The starting design is a 76-residue minibinder with three helices, set against a largely helical face of an NYN domain-containing protein from Sphingomonadales.

Target sequence: MAVDAPGMATNDMTPTRNVALLIDADNASAATLDPVLTVLAELGTVNVRRVYGNWSKPALNSWRDMTVKHGIEPQQQFDLTKGKNATDMKMTIDAMDLLFRGKVEAFGIMSSDSDFMPLAMRIRQEGIPVYGFGTSRAPEAFRRACTRFIDVNAISLPVEEDAAPVPAPAAVPP

Starting binder: MSERVRRRLVFNAELFVEVFSKRPGFDPDDEEDIEEVFDELKEFARRHPEFRGVTDETIREELRKVLEEFKERRRQ

The predicted pose of the binder on its target:
Amino acid sequence: MAVDAPGMATNDMTPTRNVALLIDADNASAATLDPVLTVLAELGTVNVRRVYGNWSKPALNSWRDMTVKHGIEPQQQFDLTKGKNATDMKMTIDAMDLLFRGKVEAFGIMSSDSDFMPLAMRIRQEGIPVYGFGTSRAPEAFRRACTRFIDVNAISLPVEEDAAPVPAPAAVPP
Amino acid sequence: MSERVRRRLVFNAELFVEVFSKRPGFDPDDEEDIEEVFDELKEFARRHPEFRGVTDETIREELRKVLEEFKERRRQ
């Protein structure tokens, strides 16, 4: 491997982590996606972006626009088994698929009401960090199983308040 | 099947059973429920080269063992 004149082999454009974000559309608000992507961008490059749901439901229409805007792969679950949404099963299977391929170095799991504690535990058993995103409604076991659980309301991007950005007005010079 | 491959198959089978078991009405003795778990595990194995050559019969046998252990733990 050639190095740049003064630099290390490849290290000073330090490769960032390959991050996978898996989103449970039934239990996540599309309005909070931008802050979630911003947090994950601090960890690395979010190369896998998938959102799971039964897309025949009109309630998920806000996610349709976001899939186009952010290059997110929609994953359809048509067949409800035993009268329940199979989204947690599909997300779990896909996460294991990504884990077994060996390319993903961190997972984001965005869901407020699904119990992904077993999934988070198994990903961490492989030494891969899990970043959970949701509200206080997310099951406590899942929140505690994550490497870090982030309350999407606490990320403080403008949930609604004008998007007025500025780091503390006190930092703005006179 | 190598022991490494068997352990990784069991790893996924255990996780899938745990996830399916959280659905209301899941019954580890119900053939329809078992078949759902088996179908998902089979499809997963088909997607990964390390499971190449693992037969459906082998997958079903390992799942059966995992389900028996799952039931034993739930009795206590």

The structures here are models, and every statement about binding comes from calculation rather than experiment.

Helix 1 of the binder lays L15, F16, V19 and F20 across a nonpolar stretch formed by the target's M89, T92, I93, M96, P118 and L119. Helix 2 runs alongside, with E40 against the target's I93 and F44 against its M96, D97 and F100. That phenylalanine is also surrounded by the binder's R8, F11, N12, H48, E50 and F51. Around the edges, the binder's E14, K22, D33 and R47 form salt bridges with the target's R122, D115, K82 and D97, respectively.

Each variant is built on, and compared with, the best design so far, which I call the reference. All mutations are in the binder.

## Variant 1: E18S

E18S reduces predicted binding. In the reference, this helix 1 glutamate rests against the target's P118, while the variant has no reliable placement on the target. Serine is probably too short to cover the proline ring, and it also favors a helix less than glutamate does. The starting design remains the reference.

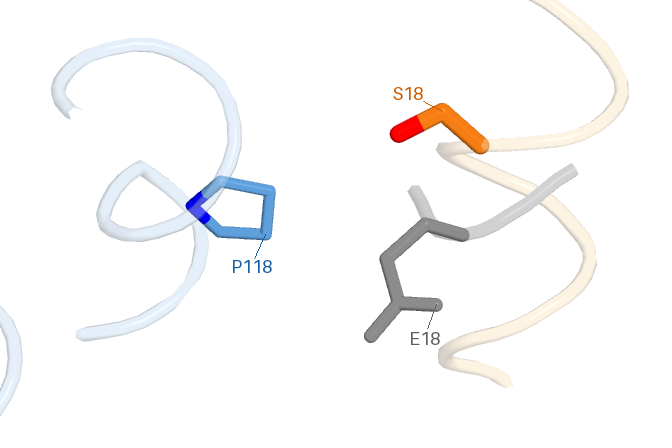
E18S beside the target's P118, with the old side chain in gray, the new one in orange and target residues in blue. Each close-up shows one of several predicted models, with close polar atoms joined by dashes; some don't hold up in repeat predictions, and the text doesn't count them.

## Variant 2: N12E

With N12E, the binder is predicted to bind more weakly. The asparagine sits in helix 1 against the target's F100, and the model cannot position the glutamate version with confidence. A longer, charged side chain may be hard to accommodate next to an aromatic ring, where it would have to give up some of its water. N12 stays.

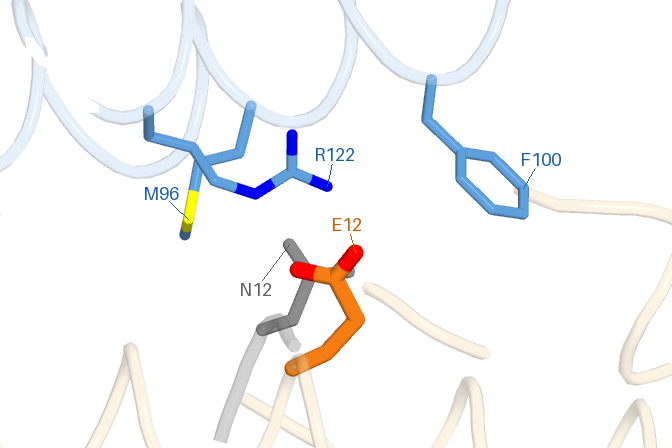
N12E with the target's M96, F100 and R122.

## Variant 3: R23Q

R23Q improves predicted binding. In the loop after helix 1, the arginine only grazes the target's M89, whereas glutamine settles against it. Elsewhere, the binder's V19 loses contact with the target's D88, and K22 no longer lies against D115. A shorter, neutral side chain plausibly fits better here, since the neighboring target loop already carries positive charge on K82 and K84. This variant becomes the reference.

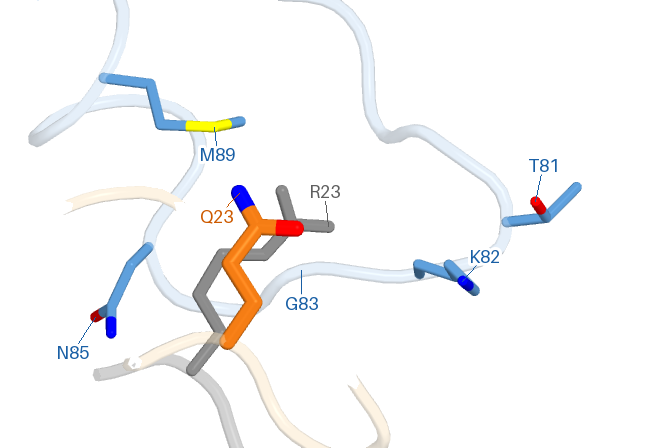
R23Q near the target's T81, K82, G83, N85 and M89.

## Variant 4: R8K

The R8K variant scores below the reference. The helix 1 arginine lies against the target's F100 and forms a salt bridge with its E126. Lysine keeps the ring contact but loses the bridge. Positive charge alone is evidently not enough, and the reach and broad guanidinium group of arginine seem to let it serve both partners. R8 is retained.

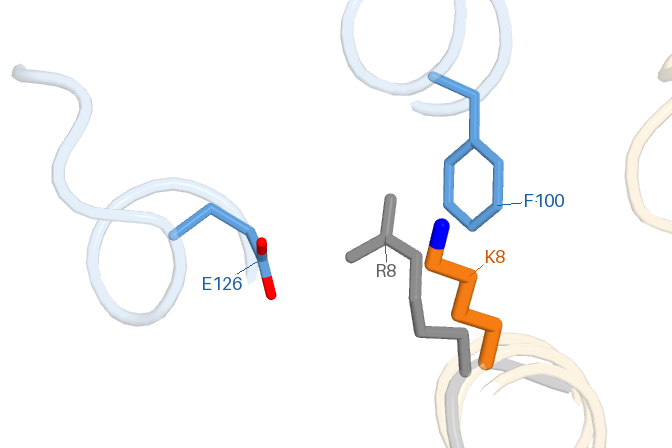
R8K with the target's F100 and E126.

## Variant 5: F44H

Predicted binding falls sharply with F44H. From helix 2, the phenylalanine covers the target's M96, D97 and F100, and with histidine the model finds no convincing complex. A smaller, polar ring is likely a poor substitute between methionine and phenylalanine, where its nitrogens may lack hydrogen-bond partners. The mutation is dropped.

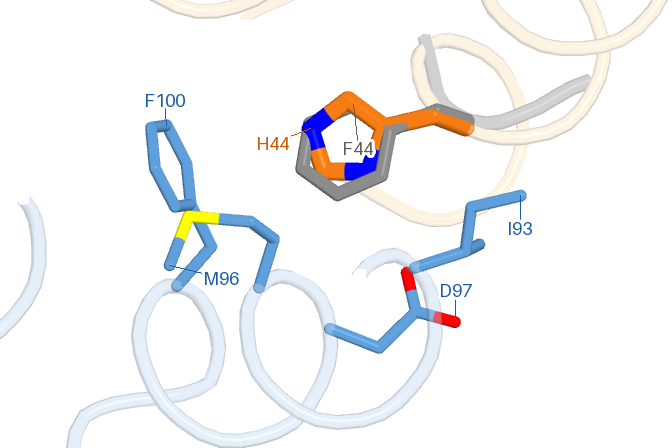
F44H, with the variant laid onto the earlier design's pose, beside the target's I93, M96, D97 and F100.

## Variant 6: Q23M, E40Q and F51H

Together, Q23M, E40Q and F51H score far below the reference. Beforehand, Q23 touches the target's M89, E40 in helix 2 touches its I93, and F51, in the loop after that helix, meets its F100. Afterwards the binder's position is too uncertain to read contacts from. F51H resembles F44H in putting a polar ring beside the target's F100, which makes it a reasonable suspect, but the three effects cannot be separated. None is carried forward.

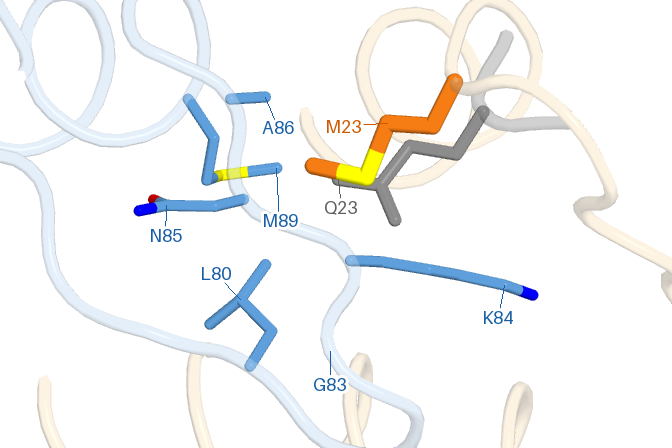
Q23M with the target's L80, G83, K84, N85, A86 and M89.

## Variant 7: L15P

L15P is predicted to bind much more weakly. This leucine occupies the middle of the interface, reaching the target's T92, M96, P118, L119 and R122, and no dependable pose survives its replacement. Proline would leave much of that space empty. It also lacks a backbone NH, so it probably distorts helix 1 just where the helix meets the target. Leucine stays.

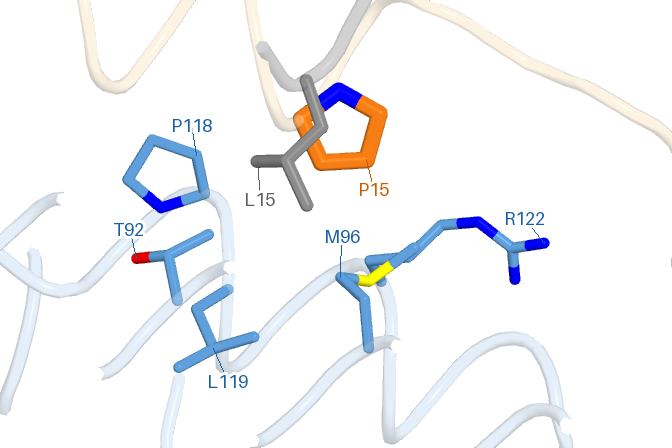
L15P among the target's T92, M96, P118, L119 and R122.

## Variant 8: F16V

F16V greatly reduces predicted binding. The helix 1 phenylalanine leans on the target's I93, and the valine variant cannot be confidently placed. Both residues are hydrophobic, so the likely difference is size and shape: valine is short and β-branched, and may fill less of the space between the binder's helices and the target. The reference keeps F16.

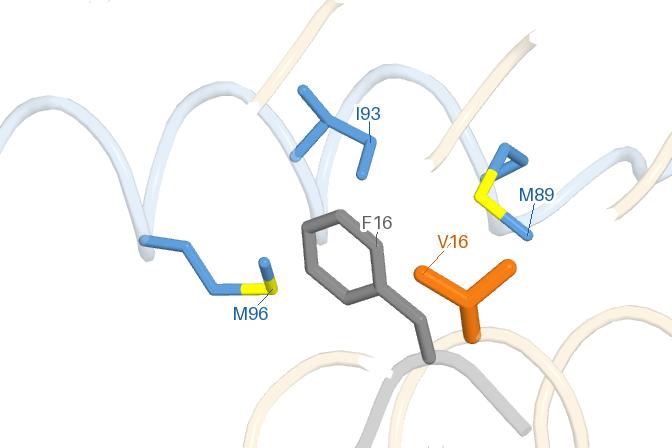
F16V with the target's M89, I93 and M96.

## Variant 9: E14G

For E14G, predicted binding is far below that of the reference. The glutamate forms a salt bridge with the target's R122, and the glycine version has no well-defined binding mode. Glycine removes the charge pair and also tends to loosen a helix, here immediately before the binder's L15. Either effect could account for the loss, and E14 is kept.

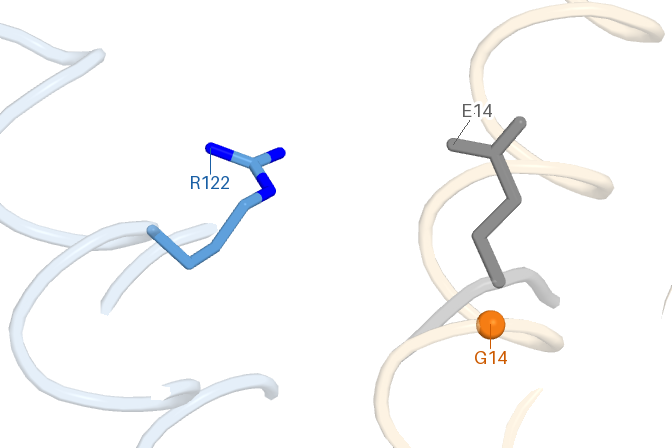
E14G opposite the target's R122.

## Variant 10: D33Q

Predicted binding is reduced by D33Q. The helix 2 aspartate pairs with the target's K82, while glutamine makes no persistent contact with the target. The binder's Q23 also comes away from the target's M89. This suggests that the negative charge helps hold this end of the binder against the lysine-bearing loop, a job that a neutral amide does less well. D33 remains.

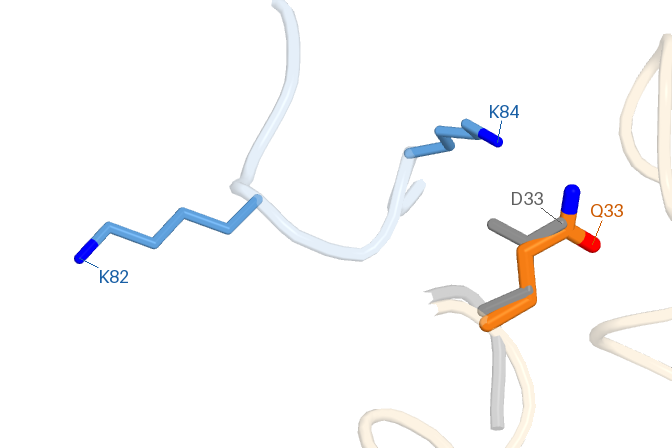
D33Q near the target's K82 and K84.

## Variant 11: F11L

F11L is predicted to bind much more tightly. In the reference, this helix 1 phenylalanine touches the target's F100, R122, Q125 and E126, with a backbone hydrogen bond to R122. Leucine keeps only the packing against R122, so the contacts alone do not explain the gain. One possibility is that the ring crowds this largely polar edge, and that a smaller aliphatic side chain lets the helix seat more comfortably. The new reference carries F11L and R23Q.

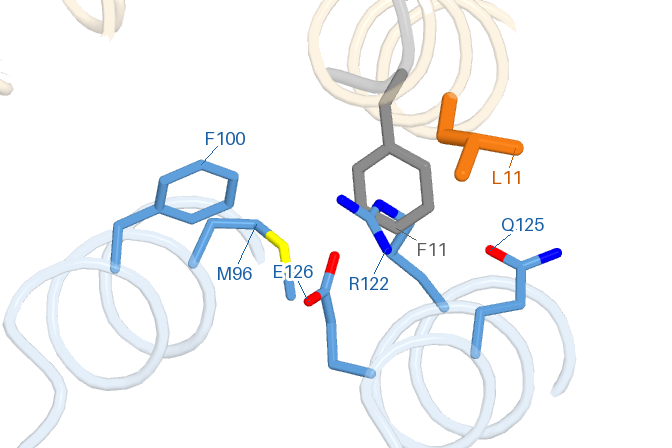
F11L with the target's M96, F100, R122, Q125 and E126.

## Variant 12: E72A

E72A leaves predicted binding essentially unchanged. The position is in helix 3, and neither glutamate nor alanine makes a lasting contact with the target. Both residues suit a helix, so little effect is what one would expect away from the interface. The reference keeps its glutamate.

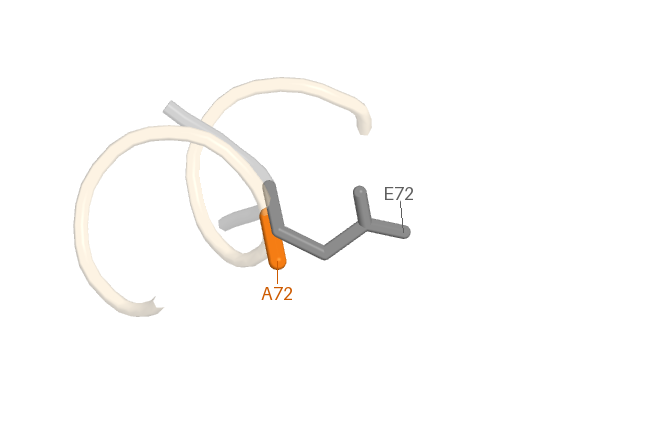
E72A, with no target residue close enough to be drawn.

## Variant 13: V5T, E40L and R74M

The combination of V5T, E40L and R74M scores above the reference. Position 5 in helix 1 and position 74 in helix 3 have no stable target contact before or after. At position 40, glutamate touches only the target's I93, whereas leucine also reaches its F78 and M89. Nearby, the binder's F16 gains the target's M89 and T92, and F20 gains its L80, while E50 leaves the target's F100.

Replacing a carboxylate with leucine on this nonpolar patch is the most plausible source of the improvement, although no variant tests it alone. All three mutations enter the reference.

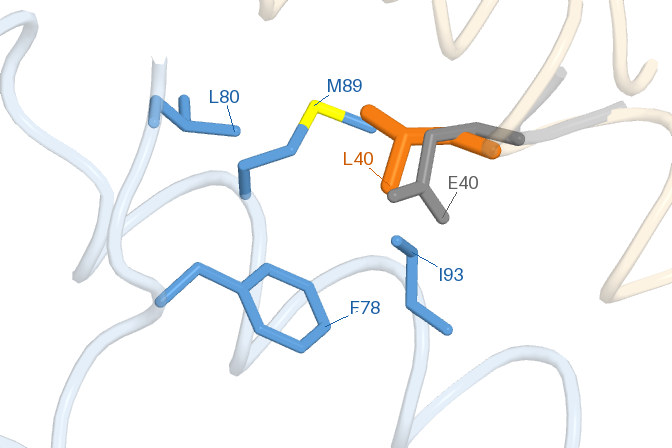
E40L with the target's F78, L80, M89 and I93.

## Variant 14: L15Y

With L15Y, predicted binding drops steeply. Leucine is still enclosed by the target's T92, M96, P118, L119 and R122, and the tyrosine variant yields no trustworthy arrangement of the two chains. Its long, rigid ring and hydroxyl probably do not fit that space. Taken with L15P, this points to a site that needs a medium-sized, helix-friendly hydrophobic residue. L15 is retained.

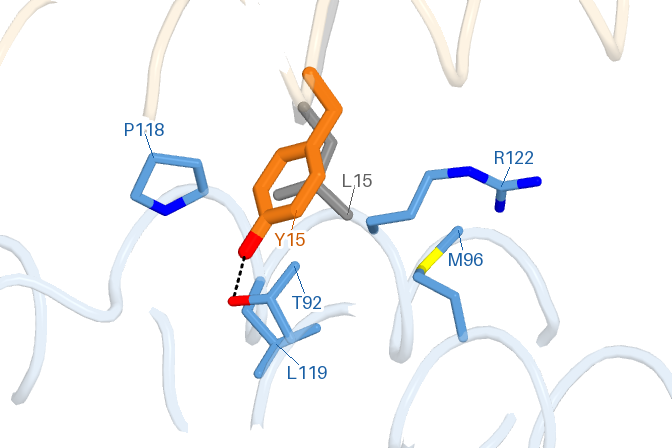
L15Y among the target's T92, M96, P118, L119 and R122.

## Variant 15: R8W, F16V and E32Y

R8W, F16V and E32Y together greatly reduce predicted binding. Tryptophan at position 8 spreads over the target's M96, L99, F100 and E126. It removes the arginine's close approach to the like-charged R122, but also its salt bridge with E126. Valine at position 16 keeps the target's I93 and gives up its M89 and T92. In helix 2, E32 only brushes the target's T81 and K82, and tyrosine makes no consistent contact.

Elsewhere, the binder's N12 loses both the target's F100 and a hydrogen bond to its R122. The binder's F44 gains the target's I93, and E43 pairs with its K90, though R47 comes close to that same positive charge. F16V was very costly alone in an earlier reference and may explain much of this loss, so the other two mutations cannot be judged individually. None is adopted.

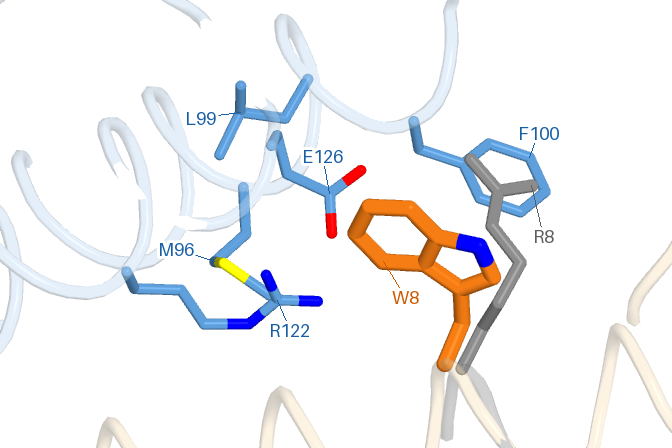
R8W, with the old binder laid onto the new pose, beside the target's M96, L99, F100, R122 and E126.

## The best design

The best design is variant 13, which carries V5T, F11L, R23Q, E40L and R74M. It is predicted to bind much more tightly than the starting design, and its interface is modelled with confidence.

Final binder: MSERTRRRLVLNAELFVEVFSKQPGFDPDDEEDIEEVFDLLKEFARRHPEFRGVTDETIREELRKVLEEFKERMRQ

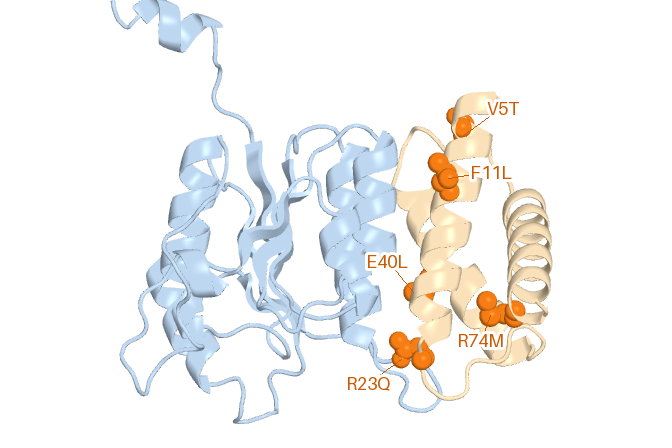
The whole final complex, with the target in pale blue, the binder in pale orange and the side chains that differ from the start as orange spheres.

## What this target wants

The predictions favor a closely fitted hydrophobic center. On the binder, that means leucine at 15 between the target's M96 and P118, phenylalanine at 16 over its M89, T92 and I93, and phenylalanine at 44 against its M96 and F100. Leucine at 40 probably extends this patch toward the target's F78. The binder's V19, F20 and F51 also cover nonpolar surface, though none is tested alone. At position 11, leucine is strongly preferred to phenylalanine.

Around that center, the models favor specific polar partners: the binder's R8 for the target's E126, E14 for its R122, and D33 for its K82 and K84. Glutamate at 18 covers the target's P118. Neutral amides suit positions 12 and 23, which in the final model form hydrogen bonds to the target's R122 and the backbone of its N85, respectively.

The computed results argue against proline or glycine in the binding stretch of helix 1, tyrosine at 15, a small side chain at 16, a polar ring at 44, negative charge at 12, and giving up the salt bridges at 8, 14 and 33.